# Designing an antibody Fv against a YraN family protein

The starting design is an antibody Fv set against a YraN family protein from Phycisphaerae. All structures here are models, and the effects on binding are computed estimates that no experiment has tested. Residues are numbered sequentially along each chain, without an antibody numbering scheme.

Target: MRFRIGRYEADRLERRANGQLCLVEVRYRSTMKMALRSVSPKKQRRLSKMARLVAQHSGKPVIVEVEAVGRDGFHRHELGIVHPPRDA

Starting design: VH: QVQLVQSGGEVKKPGASVKVSCKASGYTFTNYALSWVRQAPGQGLEWMGWIFPHIGLTKYAQKVQGRVSMTIDTHTSTANMELRSLRSDDTAVYYCAKDPLFSNSDDSYDALMVWGQGTTVTVSS VL: DVVMTQSPLSLPVTLGQPASISCRSSQSLDDSDGYNILSWFQQRPGQSPRRLIYKISTRDSGVPDRFSGSGSGTDFTLKISRVEAEDVGVYYCMQFRTSPLTFGGGTKVEIK

The two are predicted to dock like this:
Amino acid sequence: MRFRIGRYEADRLERRANGQLCLVEVRYRSTMKMALRSVSPKKQRRLSKMARLVAQHSGKPVIVEVEAVGRDGFHRHELGIVHPPRDA
Amino acid sequence: QVQLVQSGGEVKKPGASVKVSCKASGYTFTNYALSWVRQAPGQGLEWMGWIFPHIGLTKYAQKVQGRVSMTIDTHTSTANMELRSLRSDDTAVYYCAKDPLFSNSDDSYDALMVWGQGTTVTVSS
Amino acid sequence: DVVMTQSPLSLPVTLGQPASISCRSSQSLDDSDGYNILSWFQQRPGQSPRRLIYKISTRDSGVPDRFSGSGSGTDFTLKISRVEAEDVGVYYCMQFRTSPLTFGGGTKVEIK
């Protein structure tokens, strides 16, 4: 199942033990580096827009992550953090 | 068949608390947000907040922030809204509604597609 | 917060004639990245609200085609092409662009 808000989707929205919201996109390739590179600038912009919607509705900051998975292991790469508007 | 069935009406005194329950059937309860909306007598609809059960995320309307708790019981597919420190202007019909604001599903979304039958809460001295 | 303003407040209509309800938002709802931004609800006397229209103009399942929605930006319209007796009730618009979710004040449709 994939997480959805508006017309956008990502692999999941998580609430970590410390209460942080994380929007996660998972990519599988032969190596972690190739998996990370597979996230196009267009997809990065879509993830950021998605995170803004989550922040707007929740009133909480949203960390955007790529979980890069390869035969050589996996790596969680933070793309950024999106903050809610001041009056959200 | 998606259905939301709410608990019965209640009469309360100012300062008391009320808990309204909303039992869901016909869909995967934890995959969709659920909103609470109230309607004072002769008035319009006022959104109170939502809960996204999948991760336990809530957002409350500012007017009721600090007095409201929205919780879920996944075993019984039941959402609960508790409103504390009741005042006479909390007299209203309280509705739960399936809210696809957030979803964890492959299905299409439907904002407030299905509403419960409503629960009348009367606050009087 | 996004304020939703409906007009008219009361709308007496002759049976079989058209009705038009206006909804205006305090901020543009033109967010091409989020859809299902504006919905219309019908509340018949003594009943829970029922969704009629979502995504500005998409009729919900089982809603007669005499109901139509249109609009963009800050101005939105619900039309009933030929009012029937069962259409009596209060109609609300609702924005879904951001929380808090906000409703218009309602338009009471009556048969005159």
């Amino acid at each position: 199942m994939r997480f959805r808000i508006g017309r956008y989707e990502a692999d999941r929205l998580e609430r970590r033990a410390n209460g942080q919201l994380c929007l996660v996109e998972v990519r599988y390739r032969s190596t972690m580096k190739m998996a990370l590179r597979s996230v196009s600038p267009k997809k990065q912009r879509r993830l950021s827009k998605m995170a803004r919607l989550v922040a707007q509705h929740s009133g909480k900051p949203v960390i955007v992550e790529v979980e890069a998975v390869g035969r050589d292991g996996f790596h969680r790469h933070e793309l950024g953090i999106v903050h809610p508007p001041r009056d959200a | 068949q998606v259905q939301l069935v709410q608990s019965g009406g209640e009469v309360k005194k100012p300062g008391a608390s009320v808990k309204v329950s909303c039992k869901a059937s016909g869909y995967t309860f934890t995959n969709y947000a659920l909103s609470w909306v109230r309607q004072a007598p002769g008035q319009g609809l006022e959104w109170m907040g939502w809960i996204f059960p999948h991760i336990g995320l809530t957002k409350y309307a500012q007017k009721v922030q600090g007095r409201v708790s929205m919780t879920i019981d996944t075993h019984t597919s039941t959402a609960n809204m508790e409103l504390r420190s009741l005042r006479s202007d909390d007299t209203a019909v309280y509705y739960c509604a399936k809210d696809p604001l957030f979803s964890n599903s492959d299905d299409s979304y439907d904002a407030l597609m299905v509403w419960g039958q409503g629960t009348t809460v009367t606050v009087s001295s | 917060d996004v304020v939703m303003t409906q007009s008219p407040l009361s709308l007496p209509v002759t049976l079989g004639q058209p009705a038009s309800i206006s909804c205006r938002s305090s901020q543009s709802l033109d967010d091409s990245d989020g859809y299902n931004i504006l919905s219309w609800f019908q509340q018949r006397p003594g009943q829970s609200p029922r969704r009629l229209i979502y995504k500005i103009s998409t009729r919900d399942s089982g809603v007669p085609d005499r109901f139509s929605g249109s609009g963009s930006g800050t101005d939105f319209t619900l039309k009933i092409s030929r009012v029937e007796a069962e259409d009596v009730g209060v109609y609300y618009c609702m924005q879904f662009r951001t929380s808090p979710l906000t409703f218009g004040g309602g338009t009471k449709v009556e048969i005159k």

Heavy-chain CDR-H3 lies along the target strand spanning Phe3 to Ile5, while CDR-H2 reaches target Leu13, Arg15 and Leu21. Light-chain CDR-L1 sits by target Gly6 to Tyr8 and Lys49. Both chains meet at target His57, near the end of a helix.

## 1. Heavy-chain Phe102→Leu

Predicted affinity falls sharply with this CDR-H3 swap. Phenylalanine rests against target Phe3, Ile5 and His57, whereas the leucine variant cannot be placed reliably on the target. Leucine is also hydrophobic, so the site probably needs the size and flat face of the ring.

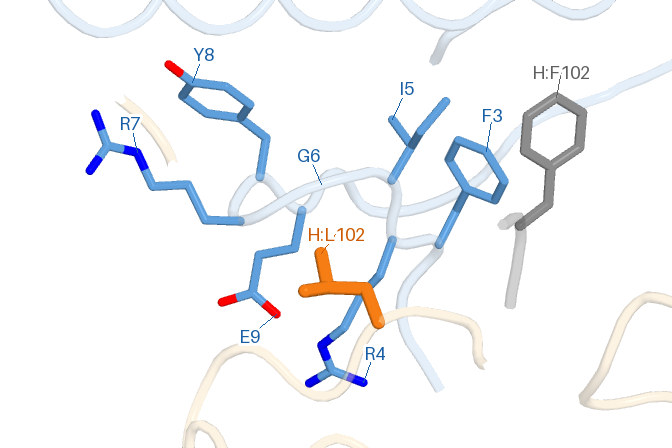
Heavy-chain Phe102→Leu overlaid on the earlier pose near target Phe3 and Ile5, with the old side chain gray, the new one orange and the target blue. Only one of the repeated predictions is pictured each time, with dashes for its possible hydrogen bonds; the text goes by what most predictions agree on, which may be fewer bonds.

## 2. Heavy-chain Gly56→Glu and Asp110→Tyr

The modelled interaction gets stronger, and this variant becomes the running best. In CDR-H2, residue 56 bonds to target Arg15 through its backbone both before and after. Residue 110, in CDR-H3, has no consistent target contact in either form, and light-chain Asp33 loses a backbone hydrogen bond to target Tyr8. An acid near Arg15 may be favorable, but the contacts do not explain the gain or assign it to either swap.

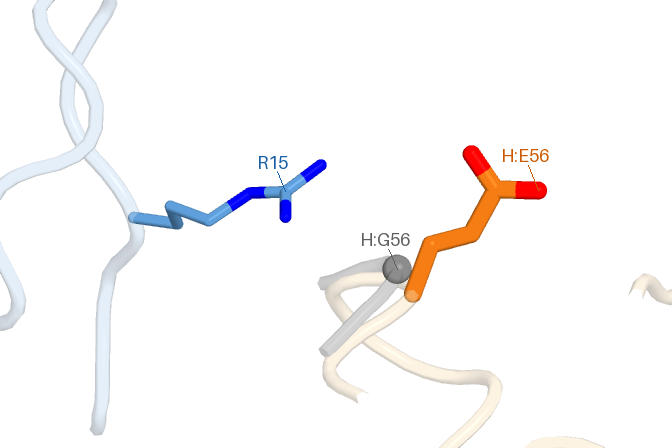
Heavy-chain Gly56→Glu beside target Arg15.

## 3. Heavy-chain Trp50→Leu and light-chain Asp33→Glu

This variant is expected to be a much weaker binder. Tryptophan in CDR-H2 covers target His57 and Ser58, a contact the smaller leucine does not maintain. In CDR-L1, the longer glutamate pairs with target Lys49 but gives up aspartate's salt bridge to Arg7 and hydrogen bond to Tyr8. Light-chain Ser99 also loses its bonds to target His57. Either swap could be responsible.

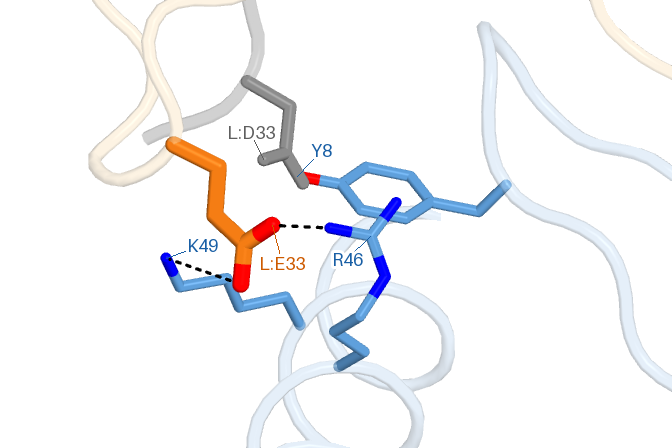
Light-chain Asp33→Glu near target Tyr8, Arg46 and Lys49, with the old binder overlaid on the new pose.

## 4. Heavy-chain Ser105→Lys and light-chain Ser99→Pro

Together these swaps are predicted to be harmful. Ser105 in CDR-H3 bonds through its backbone to target Arg4, while lysine only grazes that similarly charged residue. In CDR-L3, proline lies against target Gln56 and His57 but cannot donate hydrogen bonds. Serine's bonds to His57 disappear, as does the one from light-chain Arg97. These polar losses plausibly outweigh the new contacts that light-chain Asp33 makes with target Arg52 and Leu53.

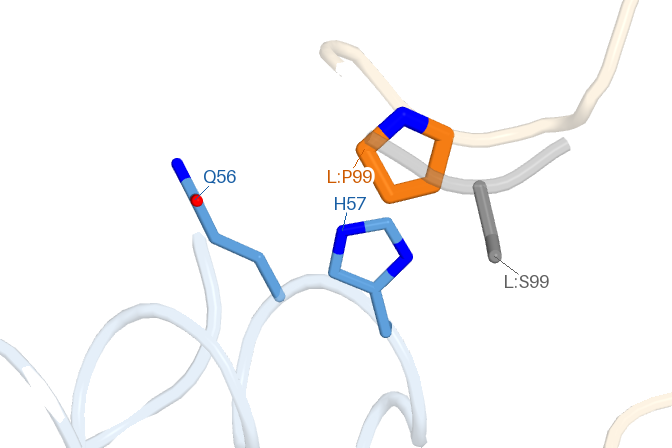
Light-chain Ser99→Pro beside target Gln56 and His57.

## 5. Light-chain Ile37→Tyr

Predicted affinity rises, making this the running best. Isoleucine at this CDR-L1 position has no lasting target contact, but the longer tyrosine reaches Leu53 on the target helix. Nearby, light-chain Ser32 gains a hydrogen bond to target Lys49, and Asp33 a salt bridge to target Arg46. The ring likely covers hydrophobic surface and may help settle the loop.

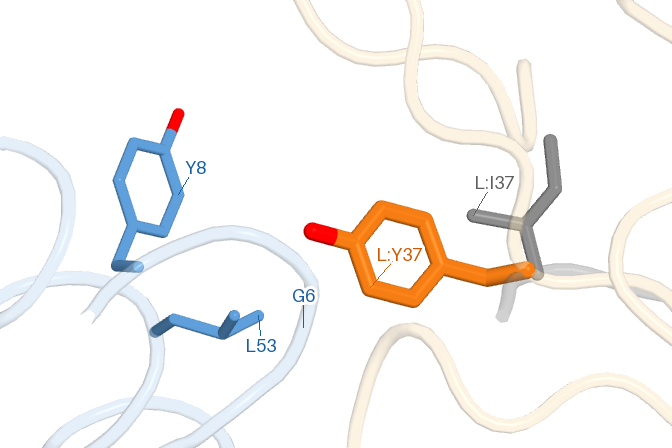
Light-chain Ile37→Tyr with target Gly6, Tyr8 and Leu53.

## 6. Light-chain Asp31→Asn and Asp33→Trp

The modelled interaction gets far weaker with these CDR-L1 swaps. Asp31 only brushes target Tyr8, but Asp33 hydrogen-bonds to Arg7 and Tyr8 and forms salt bridges with Arg46 and Lys49. The variant has no dependable pose. Removing negative charge and adding bulk beside this basic patch is a likely cause, though the swaps are not tested separately.

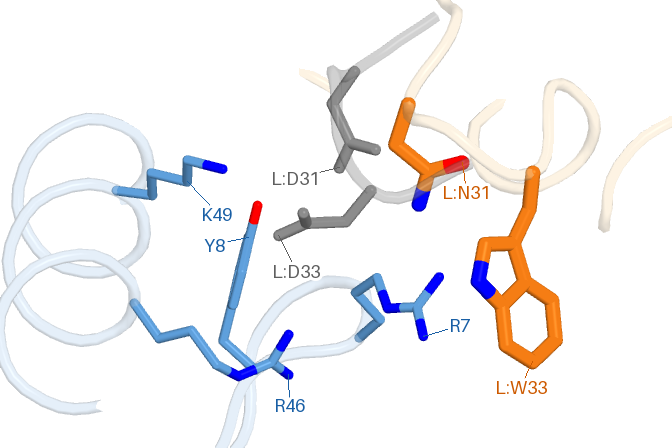
Light-chain Asp31→Asn and Asp33→Trp overlaid on the earlier pose near target Arg7, Tyr8, Arg46 and Lys49.

## 7. Heavy-chain Ser105→Asn and light-chain Arg97→Thr

A large drop in affinity is predicted. Ser105's backbone bonds to target Arg2 and Arg4, whereas asparagine merely skims Met1 and Arg2. In CDR-L3, residue 97's backbone bond moves from target His57 to Gln56, and light-chain Tyr37 loses target Leu53. The pattern suggests that both chains shift, with neither swap singled out.

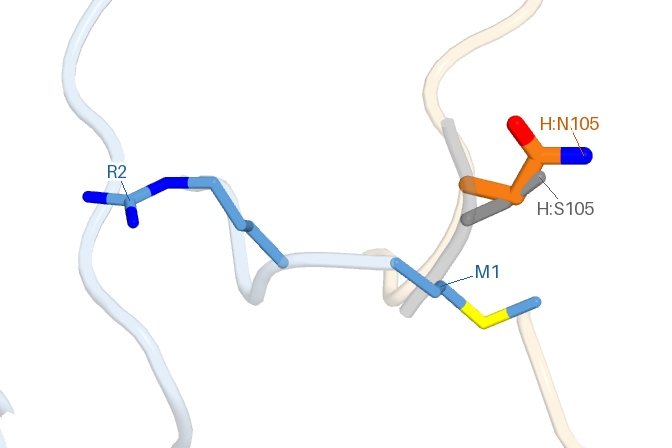
Heavy-chain Ser105→Asn near target Met1 and Arg2.

## 8. Light-chain Thr98→Gln

This CDR-L3 swap is predicted to be harmless but no help, so the running best stands. Threonine hydrogen-bonds to the backbone of target Gln56. Glutamine leans on that residue instead, while light-chain Ser99 picks up a backbone bond to it, perhaps making an even trade.

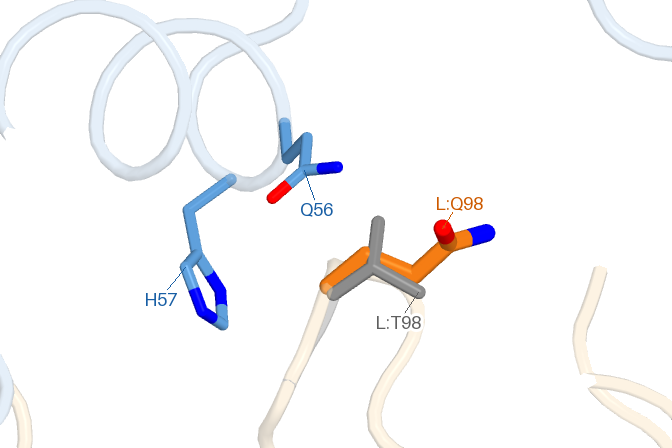
Light-chain Thr98→Gln beside target Gln56 and His57.

## 9. Heavy-chain Phe102→Tyr and Asp106→Leu

Predicted affinity falls steeply with this CDR-H3 pair, and the model finds no reliable placement. Tyrosine adds a hydroxyl where phenylalanine fits among target Phe3, Ile5 and His57. Leucine removes the acid that bonds to the backbone of target Arg2 and pairs with Arg4. A poorly accommodated hydroxyl, the lost charge, or both could account for it.

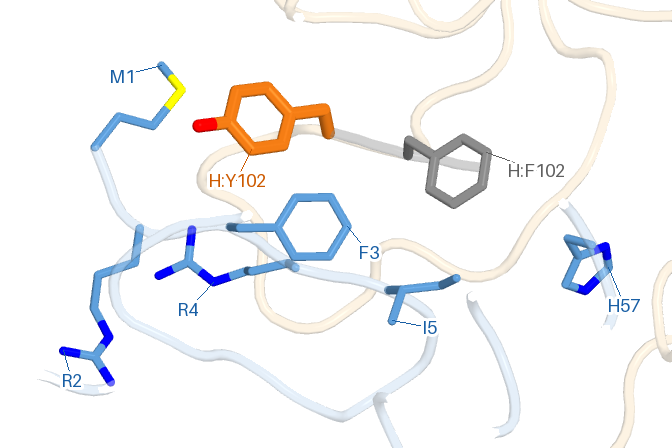
Heavy-chain Phe102→Tyr with target Phe3, Arg4, Ile5 and His57.

## 10. Light-chain Tyr35→Glu

The modelled interaction is about as strong as before, and the swap is not kept. Tyrosine in CDR-L1 lies over target Gly6 and Arg7, while glutamate touches only Arg7, without a salt bridge. Light-chain Asp33 loses target Arg46 but packs against Lys49. The ring at position 35 appears dispensable.

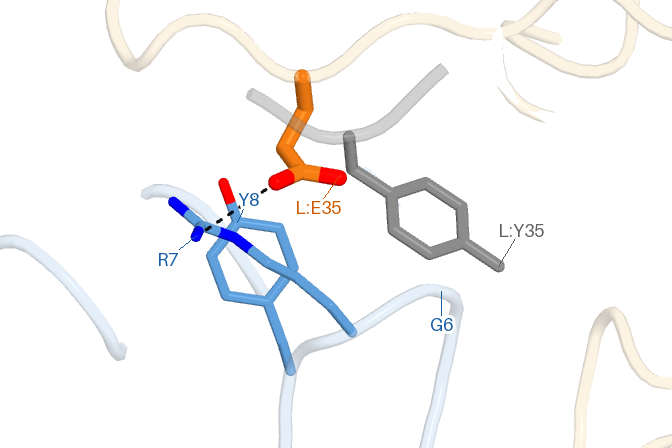
Light-chain Tyr35→Glu beside target Gly6, Arg7 and Tyr8.

## 11. Heavy-chain Asn31→Met and light-chain Ser32→Trp

Predicted affinity holds level, leaving the running best unchanged. Methionine in CDR-H1 settles against target Met1, which asparagine hardly reaches. Tryptophan in CDR-L1 trades serine's hydrogen bond to target Lys49 for packing across Lys49, Arg52, Leu53 and Gln56. Covering this mostly polar surface may only repay the lost bond, or the swaps may offset each other.

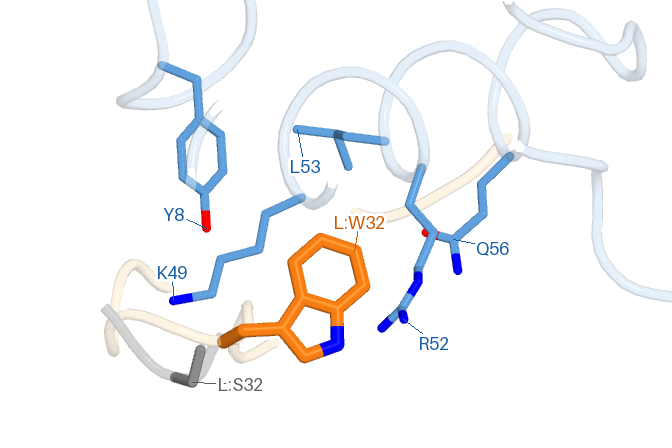
Light-chain Ser32→Trp against target Lys49, Arg52, Leu53 and Gln56.

## 12. Light-chain Tyr37→His

This variant is expected to be a weaker binder. The smaller, more polar ring does not hold tyrosine's contact with target Leu53, and the CDR-L1 bonds from Ser32 to target Lys49 and from Asp33 to target Arg46 go too. This nearly mirrors variant 5, suggesting that the position needs tyrosine's reach.

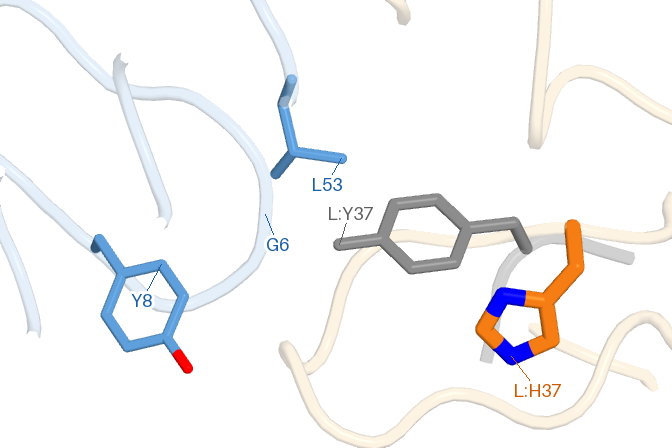
Light-chain Tyr37→His with target Gly6, Tyr8 and Leu53.

## 13. Heavy-chain Leu34→Ile and Asn104→Tyr

The pair is predicted to be helpful and gives a new running best. Residue 34 in CDR-H1 has no stable target contact either way. In CDR-H3, asparagine only grazes target Met1 to Phe3, but tyrosine packs against Arg2, Phe3 and Arg12 and hydrogen-bonds to the backbone of Leu13. Light-chain Asp33 loses its salt bridge to target Arg46. The tyrosine offers the more visible explanation, although it is not tested alone.

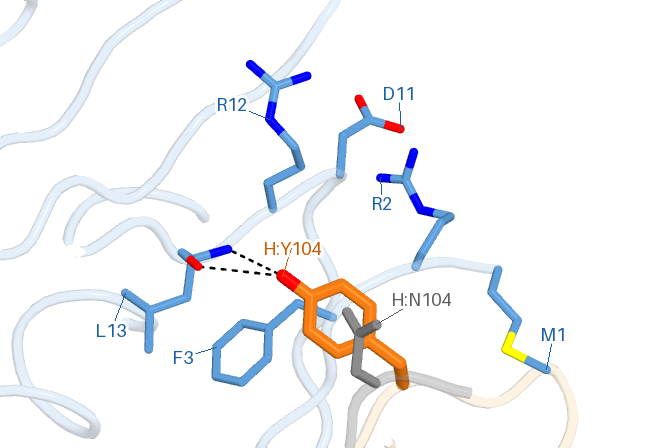
Heavy-chain Asn104→Tyr among target Arg2, Phe3, Arg12 and Leu13.

## 14. Heavy-chain Ser103→Leu and Ser108→Phe

With these CDR-H3 swaps, the modelled interaction becomes much weaker. Leucine keeps serine's backbone pairing with target Arg4 and adds packing there. Phenylalanine, like the serine it replaces, only skims Arg4, and also brushes Arg7. The contacts do not explain the loss, though bulky hydrophobic groups may distort the loop or suit these arginines poorly.

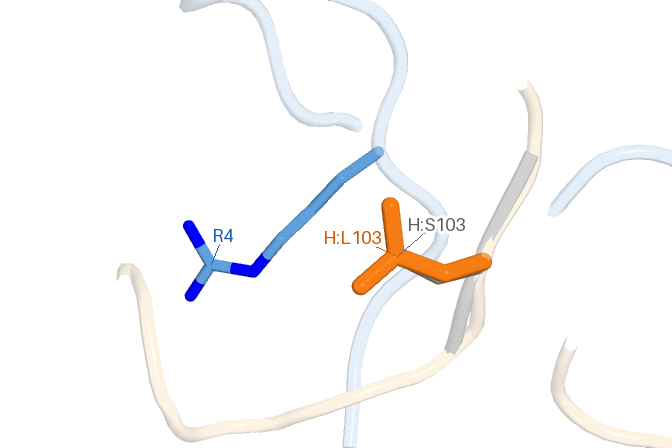
Heavy-chain Ser103→Leu beside target Arg4.

## 15. Heavy-chain Ser105→Gly

Predicted affinity barely moves, and serine is retained. Glycine keeps the backbone bond to target Arg4 but loses the one to Arg2, while heavy-chain Asp106 gains a salt bridge to Arg4. The serine hydroxyl therefore seems unnecessary.

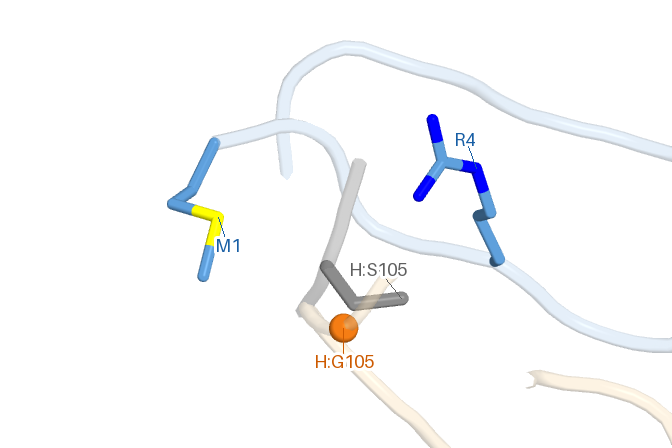
Heavy-chain Ser105→Gly near target Met1 and Arg4.

## What the predictions favor

The best design overall is variant 13, which carries heavy-chain Leu34→Ile, Gly56→Glu, Asn104→Tyr and Asp110→Tyr, plus light-chain Ile37→Tyr. It is expected to be a much stronger binder than the start, and its interface is modelled with confidence.

Final design: VH: QVQLVQSGGEVKKPGASVKVSCKASGYTFTNYAISWVRQAPGQGLEWMGWIFPHIELTKYAQKVQGRVSMTIDTHTSTANMELRSLRSDDTAVYYCAKDPLFSYSDDSYYALMVWGQGTTVTVSS VL: DVVMTQSPLSLPVTLGQPASISCRSSQSLDDSDGYNYLSWFQQRPGQSPRRLIYKISTRDSGVPDRFSGSGSGTDFTLKISRVEAEDVGVYYCMQFRTSPLTFGGGTKVEIK

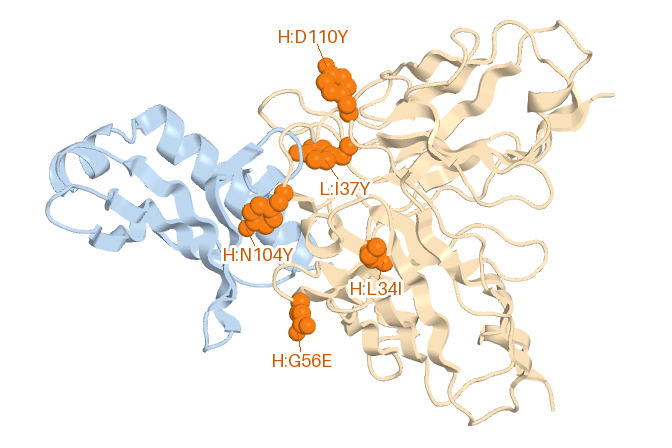
The final complex, with the target pale blue, the binder pale orange and side chains that differ from the start as orange spheres.

The predictions favor well-fitted aromatic rings: heavy-chain Phe102 against target Phe3, Ile5 and His57, and light-chain Tyr37 against target Leu53. Heavy-chain Tyr104 by target Arg12 and Trp50 over target His57 fit this pattern, although their evidence comes from paired swaps.

Around these rings, the models appear to favor small residues at heavy-chain 103 and 105, whose backbones follow the target strand, and a hydrogen bond from light-chain Ser99 to target His57. Acids suit the basic surface, notably light-chain Asp33 by target Arg7 and Lys49, and possibly heavy-chain Glu56 by target Arg15. Light-chain 35 and 98 tolerate the swaps tried.

The changes to avoid are replacing heavy-chain Phe102 or shortening light-chain Tyr37, and probably also stripping acids from CDR-L1 or crowding target Arg4 with bulky side chains. Extra contact alone does not reliably raise predicted affinity.